The target is a DUF1653 domain-containing protein from Candidatus Nucleicultrix amoebiphila: MTVSDPEVGSIYYHYRDIKGEKPYIVRCIALREENEEPTVIYEAQYGDRLTWDRRLNDWHAVIELDGQIISRFRKA

The starting binder is a nanobody, numbered sequentially along its chain: DVQLQESGGGLVQAGGSLRLSCAASGSDVSFVLVGWWRQAPGKEREFVARIGGGGFTDLADSVKGRFTISIDSAENTLALQMNRLKPEDTAVYYCFADSGGQYWGQGTQVTVSS

Co-folded model of the target and the binder:
């Protein structure tokens, strides 16, 4: 069982964004300096176009919501 | 298409240990995340453990210090070592993998008796 790097350059929506009104683009994967843990660097394509970071494991997490298991971020 | 198969479940006394394994078959696919979830009767499925990029792991608070998740490179399997088991750990345990789509195993029953 092999675990690979995440997909850079793709557009994603947060699971709470049902209508897809708040797109994010993954810009890169960075490593935390203190322990080399990978983080997703992503940029909002709306509002002030802020840039965010999130642990890679947290980015790929699934959420239990109303009896369903869904991805935290879904690819456009 | 990927298929996941769990093994290693069973009945164990409280304080005991079990080791679950999950094998992937089908396409040669790399996963972005692999892990274990569990579901007790009458409850929603809950996160147990995961391993992702760089080999970094997360465990649910309820199992930290007792469970260990790993990839066995010799067997090419995902493993969950469960120590100091409690009756509250009784559940069906599901292997989970993500490769742009979600894959779930059929589940293996773990029953912890007092």
């Amino acid at each position: 069982m092999t675990v690979s790097d995440p997909e850079v350059g793709s557009i994603y929506y947060h699971y709470r964004d049902i209508k897809g009104e708040k797109p994010y683009i993954v810009r890169c994967i960075a490593l935390r300096e203190e322990n080399e843990e990978p983080t997703v660097i992503y940029e909002a394509q709306y509002g002030d176009r802020l840039t965010w970071d999130r642990r890679l494991n947290d980015w790929h997490a699934v959420i239990e919501l109303d009896g369903q298991i869904i991805s935290r971020f879904r690819k456009a | 298409d990927v298929q996941l198969q769990e093994s290693g479940g069973g009945l164990v006394q409280a304080g005991g240990s079990l080791r679950l394994s999950c094998a992937a078959s089908g396409s040669d696919v790399s996963f972005v995340l692999v892990g274990w979830w569990r579901q007790a009767p009458g409850k929603e499925r809950e996160f147990v453990a995961r391993i992702g990029g760089g080999g970094f792991t997360d465990l649910a608070d309820s199992v930290k210090g007792r469970f260990t998740i790993s990839i066995d490179s010799a067997e090419n399997t995902l493993a969950l070592q469960m120590n100091r088991l409690k009756p509250e750990d009784t559940a069906v345990y599901y292997c989970f993998a993500d490769s742009g789509g979600q894959y779930w195993g059929q589940g293996t029953q773990v029953t912890v008796s007092s």

All structures and binding effects here are computed and would need experiments to confirm them.

## Candidate 1

The binder takes four mutations: Val32 to Tyr, Leu33 to Phe, Gly54 to Ser and Gly100 to Asn. Val32 rests on target His60, Leu33 on Asn57 and His60, Gly54 grazes Pro38, and Gly100 has no steady partner. Is this a predicted improvement on the starting sequence?

Result: Yes, and it becomes the parent sequence. Tyr32 packs against target Asp5 and His60 and hydrogen-bonds to Tyr12, while Phe33 covers His60 and Val62. Ser54 hydrogen-bonds to target Asp5, and Asn100 to the Lys75 backbone. Added surface and polar pairing probably share the credit.

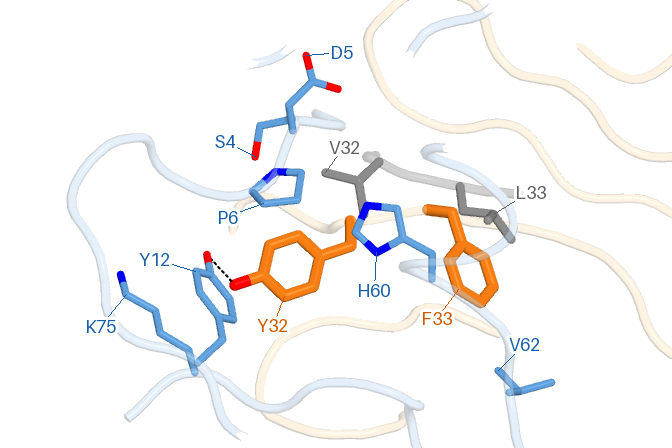
Val32 to Tyr and Leu33 to Phe near target Asp5, Tyr12, His60 and Val62, with old side chains gray, new ones orange and the target blue. Dashes in these pictures mark polar contacts in a single prediction; the description keeps to bonds found in a majority of the models.

## Candidate 2

The mutations are Phe31 to Val, Asp98 to Gly, Asn100 to Leu and Gln102 to Arg. Phe31 packs on target Met1 and pairs backbones with Thr2 and Ser4. Asp98 and Gln102 hydrogen-bond to target Ser71, and Asn100 to Lys75. What happens to predicted affinity?

Result: It falls sharply, leaving no reliable pose. Replacing three polar partners together may cost too much.

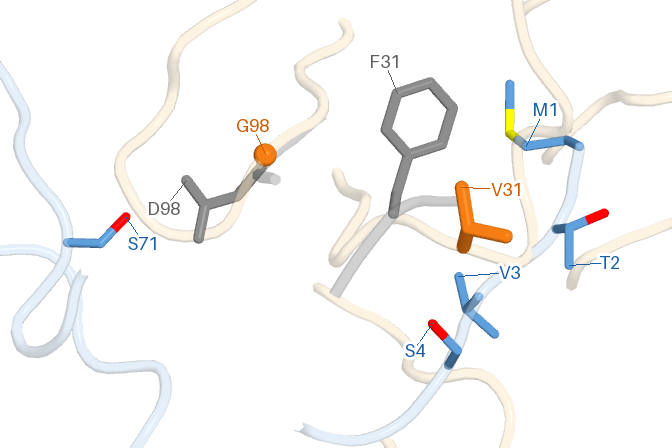
Phe31 to Val and Asp98 to Gly, with target Met1 to Ser4 and Ser71.

## Candidate 3

Tyr32 changes to Arg and Ile51 to Val. Tyr32 contacts target Asp5, Tyr12 and His60, whereas Ile51 only brushes Val3. How is the modelled interaction altered?

Result: It is greatly diminished, and the binder's placement becomes uncertain. Arginine may sit poorly beside target histidine, though Val51 could also matter.

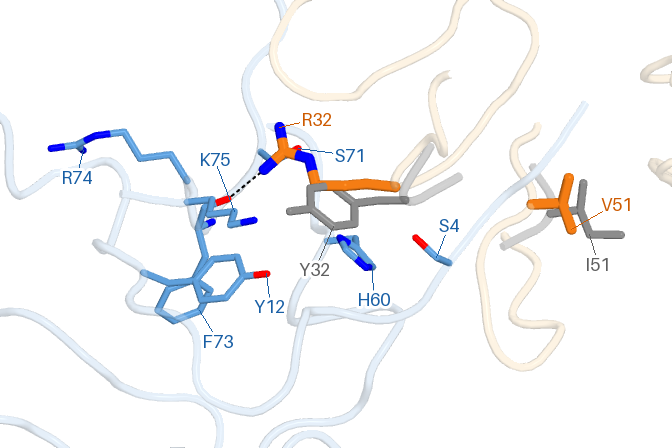
Tyr32 to Arg and Ile51 to Val, with target Tyr12, His60 and Arg74.

## Candidate 4

This candidate combines Tyr32 to Thr, Ser54 to Arg, Asn100 to Leu and Gln102 to Ser. The old residues hydrogen-bond to target Tyr12, Asp5, Lys75 and Ser71, respectively. Is it expected to improve on the parent sequence?

Result: No, it is a large step backward, with no dependable complex. Arginine could pair with target Asp5 in principle, but may be too long here.

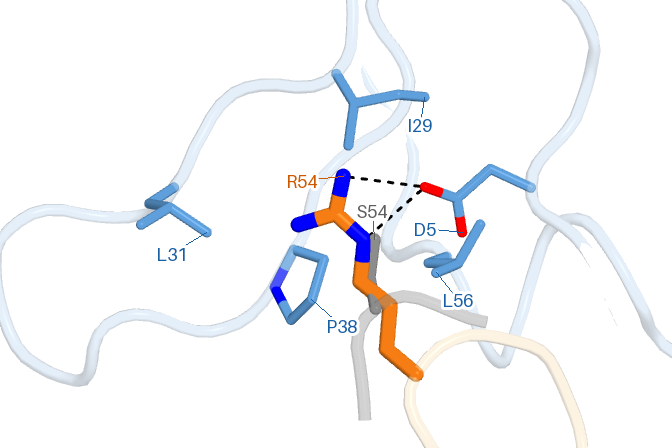
Ser54 to Arg, with target Asp5, Pro38 and Leu56.

## Candidate 5

Ile51 changes to Asn, Gly53 to Lys and Ser54 to Tyr. Ile51 skims target Val3, Gly53 lies lightly against Val3 through Asp5 and Leu56, and Ser54 bonds to Asp5. What does this do to computed affinity?

Result: It lowers it greatly, and docking is unresolved. Two bulky side chains probably crowd this CDR2 turn.

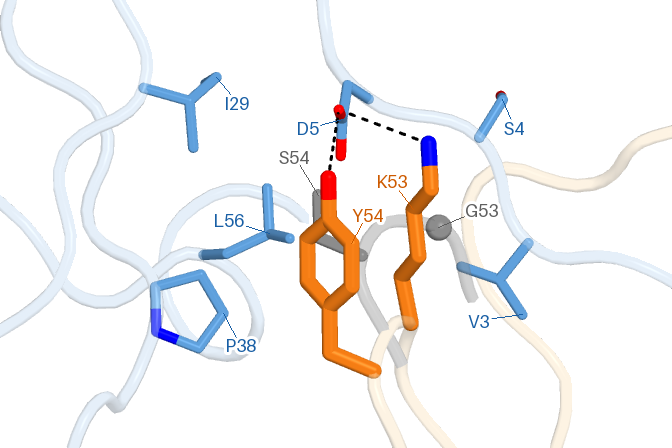
Ser54 to Tyr and Gly53 to Lys, with target Asp5, Pro38 and Leu56.

## Candidate 6

Phe33 changes to Ser and Phe56 to Ile. The first ring packs on target His60 and Val62, the second on Leu56, Asn57 and His60. How does the predicted interaction respond?

Result: It is much weaker, without a trustworthy pose. Losing both rings likely removes packing around target His60.

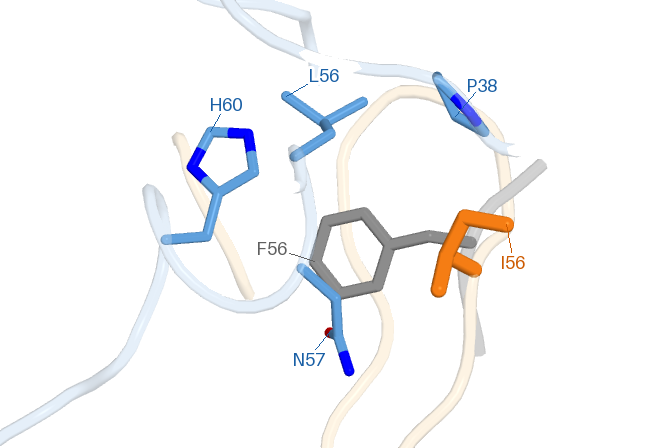
Phe56 to Ile, with target Leu56, Asn57 and His60.

## Candidate 7

The mutations are Phe33 to Met, Gly53 to Leu, Phe56 to Leu and Asn100 to His. Both rings touch target His60, Gly53 grazes Ser4 and its neighbors, and Asn100 bonds to Lys75. Is this a predicted improvement?

Result: No, it is far worse, and no clear binding mode emerges. Crowding at binder position 53 is one possible cause.

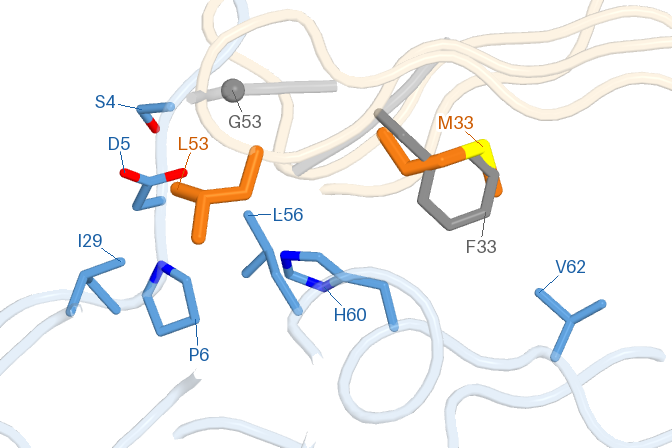
Gly53 to Leu and Phe33 to Met, with target Asp5, Leu56, His60 and Val62.

## Candidate 8

Val29 changes to Ile and Ser30 to Lys. Val29 brushes target Thr2, while Ser30 packs on Thr2 and hydrogen-bonds to Ser4. What happens to expected affinity?

Result: It drops steeply, and the pose is in doubt. Larger side chains may disturb the neighboring backbone pairing.

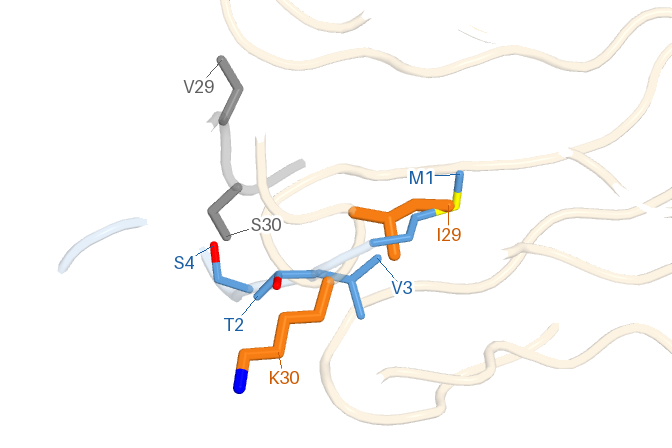
Ser30 to Lys and Val29 to Ile, with target Met1 to Ser4.

## Candidate 9

Phe33 changes to Tyr and Asp58 to Glu. Phe33 lies against target His60 and Val62, and Asp58 hydrogen-bonds to Asn57. How is the computed interaction affected?

Result: It is severely diminished, with no convincing placement. The contacts do not explain why such conservative changes cost so much.

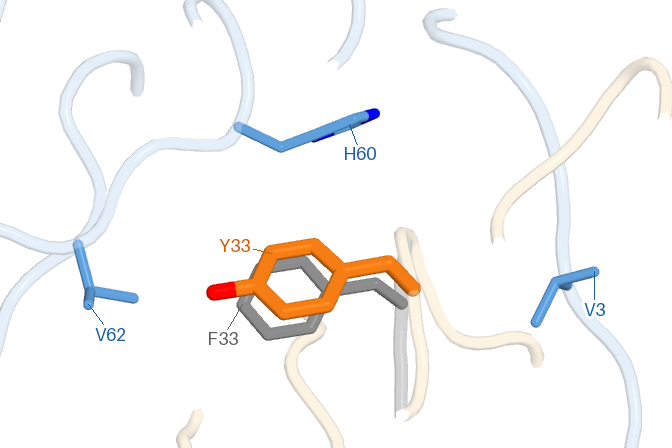
Phe33 to Tyr, with target Val3, His60 and Val62.

## Candidate 10

Gly53 changes to Asn and Phe56 to Tyr. Gly53 sits near target Val3 through Asp5, and Phe56 covers Leu56, Asn57 and His60. Does the model favor this over the parent sequence?

Result: No, it fares far worse and has no settled pose. The turn may need glycine, or the added hydroxyl may fit poorly.

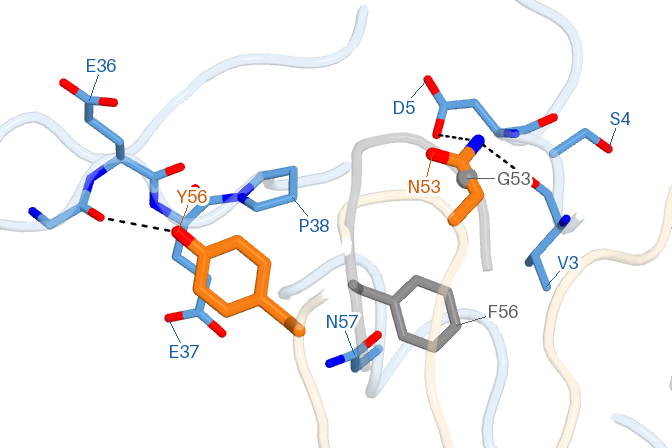
Phe56 to Tyr and Gly53 to Asn, with target Asp5, Pro38 and Asn57.

## Candidate 11

Gly53 changes to Ile, again with Phe56 to Tyr. Both old residues adjoin target Leu56, the glycine only lightly. What does this do to predicted affinity?

Result: It lowers it sharply, leaving the complex undefined. Polar and nonpolar replacements for Gly53 fare alike, suggesting limited room, although the shared Tyr56 could explain both.

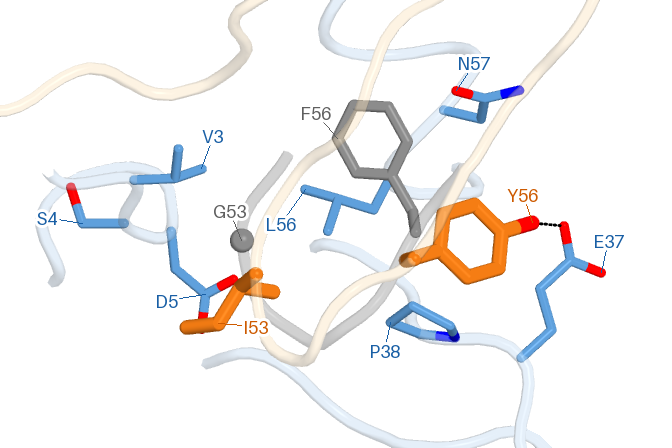
Phe56 to Tyr and Gly53 to Ile, with target Asp5, Leu56 and Asn57.

## Candidate 12

Val29 changes to His and Ser54 to Ile. Val29 grazes target Thr2, and Ser54 bonds to Asp5 and packs on Pro38. How does the modelled interaction change?

Result: It weakens greatly, with no credible pose. Isoleucine cannot replace serine's hydroxyl beside the target's acid, and its bulk may interfere.

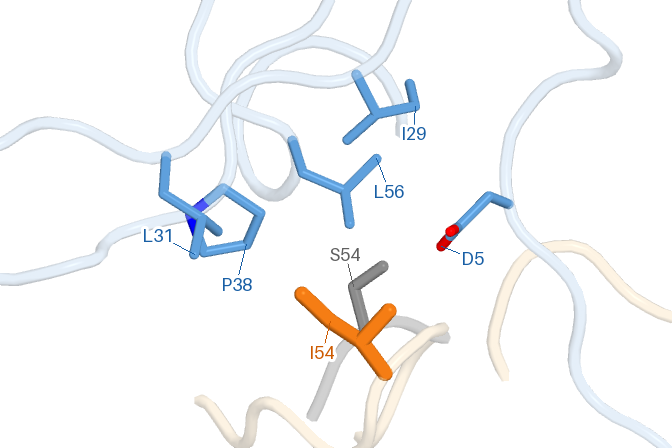
Ser54 to Ile, with target Asp5, Pro38 and Leu56.

## Candidate 13

The mutations are Tyr32 to Leu, Phe33 to Ser and Phe56 to Tyr. All three old rings pack on target His60. Is an improvement expected?

Result: No, this is a major setback, and the binder cannot be placed reliably. Removing two adjacent rings probably strips away useful packing.

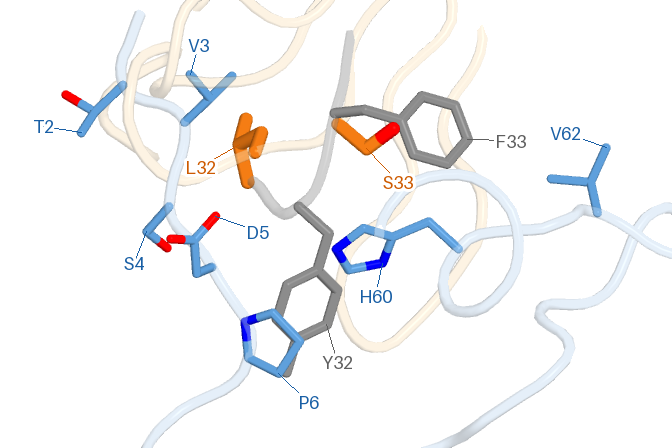
Tyr32 to Leu and Phe33 to Ser, with target Asp5, His60 and Val62.

## Candidate 14

Gly52 changes to Ile and Asp98 to Asn. Gly52 skims target Val3, and Asp98 hydrogen-bonds to Ser71. What happens to computed affinity?

Result: It rises, and this becomes the parent sequence. Ile52 packs on target Leu56, Asn57 and His60, plausibly filling a gap, and Asn98 bonds to the Ile69 backbone. Binder Tyr32 trades target Tyr12 for Ser71, Arg74 and Lys75, while binder Phe33 leaves His60.

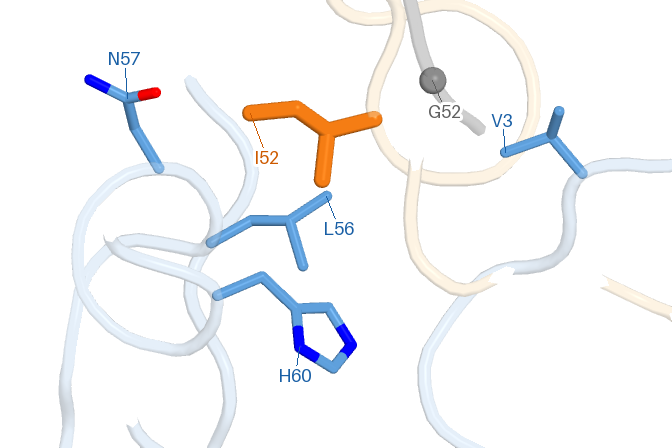
Gly52 to Ile, with target Leu56, Asn57 and His60.

## Candidate 15

Phe31 changes to Met, Asp58 to Ile and Asn98 to Gln. Phe31 lies along target Met1, Thr2 and Ser4, Asp58 now only brushes Asn57, and Asn98 bonds to Ile69. How is the predicted interaction altered?

Result: It is strongly diminished, and the pose becomes unreliable. Glutamine may overshoot the backbone partner, but no mutation is isolated.

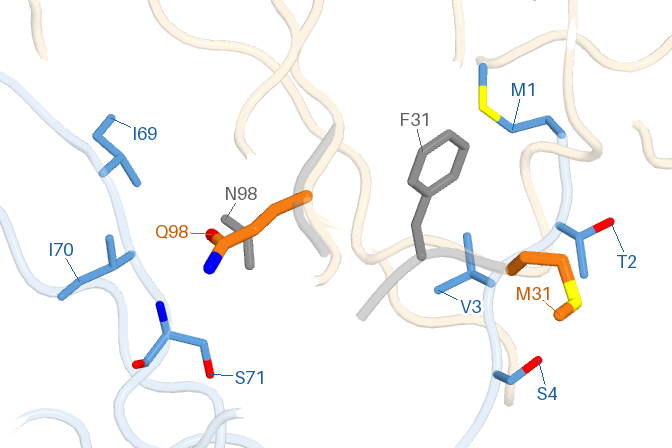
Phe31 to Met and Asn98 to Gln, with target Met1 to Ser4 and Ile69.

## Candidate 16

Ser30 changes to Ala, Phe31 to Leu and Gln102 to Ser. Ser30 hydrogen-bonds to target Ser4, Phe31 packs on Met1, and Gln102 packs and bonds with Gln68 and Ile69. Is this a predicted improvement?

Result: Yes, and all three carry forward. Leu31 keeps the backbone pairing with target Thr2 and Ser4 and now packs on Val3, perhaps a snugger fit. Ala30 makes only slight contact, and Ser102 retains the bond to the target's Ile69 backbone. Ser102 also appears in candidate 4, so that loss may stem from its companions.

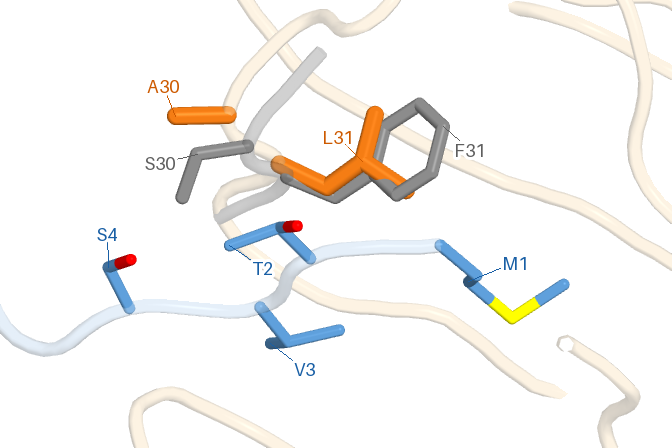
Phe31 to Leu and Ser30 to Ala, with target Met1 to Ser4.

## Candidate 17

Phe56 changes to Met and Gly101 to Phe. Phe56 now rests on target Glu37, Pro38 and Asn57, while Gly101 has no steady partner. What does this do to expected affinity?

Result: It raises it, giving a new parent sequence. Met56 packs on target Pro38, Leu56 and Asn57, perhaps because its flexible chain follows the surface well. Phe101 makes no lasting contact, so any contribution is probably indirect.

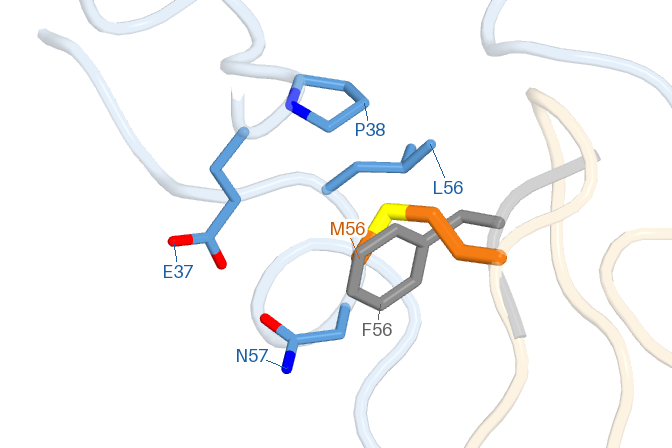
Phe56 to Met, with target Glu37, Pro38, Leu56 and Asn57.

## Candidate 18

Leu31 changes to Phe and Tyr32 to Val. Leu31 packs on target Val3, while Tyr32 spans His60, Ser71 and Arg74 and bonds to the Lys75 backbone. How does the modelled interaction respond?

Result: It is diminished, so the parent sequence stays. Phe31 keeps the backbone pairing but swaps target Val3 for Met1. Val32 reaches only His60, and binder Asn100 loses its bond to Lys75. Valine is probably too short to bridge these patches.

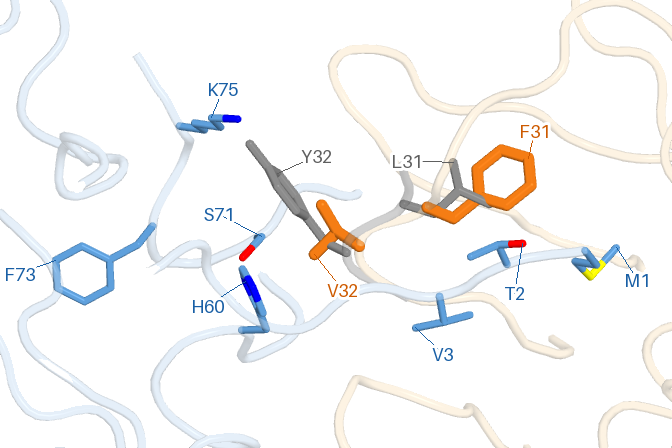
Tyr32 to Val and Leu31 to Phe, with target Met1, Val3, His60 and Lys75.

## The final design and what the target favors

Candidate 17 is the best overall, with a confidently modelled interface and much better predicted binding than the start: DVQLQESGGGLVQAGGSLRLSCAASGSDVALYFVGWWRQAPGKEREFVARIIGSGMTDLADSVKGRFTISIDSAENTLALQMNRLKPEDTAVYYCFANSNFSYWGQGTQVTVSS

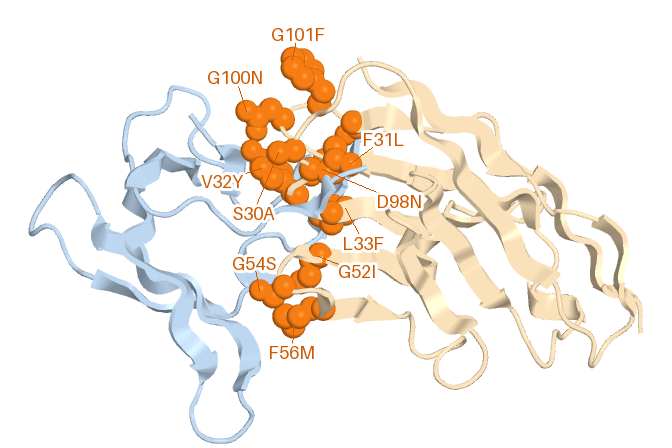
The final complex, with the target pale blue, the binder pale orange and side chains that differ from the start as orange spheres.

The predictions favor backbone pairing between binder position 31 and target Thr2 and Ser4, with leucine against Val3. They favor a long aromatic hydrogen-bonder at 32, where tyrosine reaches from target His60 to Lys75, and phenylalanine at 33 over Val62. Binder Trp37, Phe96 and Trp104 surround target Ile69, while Ala24, Val34, Asn76 and Leu78 cradle Met1.

In CDR2, the favored pattern is hydrophobic Ile52 and Met56 against target Leu56 and Asn57, glycine at 53, and a small hydroxyl at 54 for Asp5. In CDR3, short polar Asn100 and Ser102 suit the backbones of target Lys75 and Ile69.

The predictions argue against bulk at binder positions 29, 30, 53 and 54, losing the rings at 32 and 33, and tyrosine at 56. Because every candidate combines mutations, these single-position preferences remain inferences.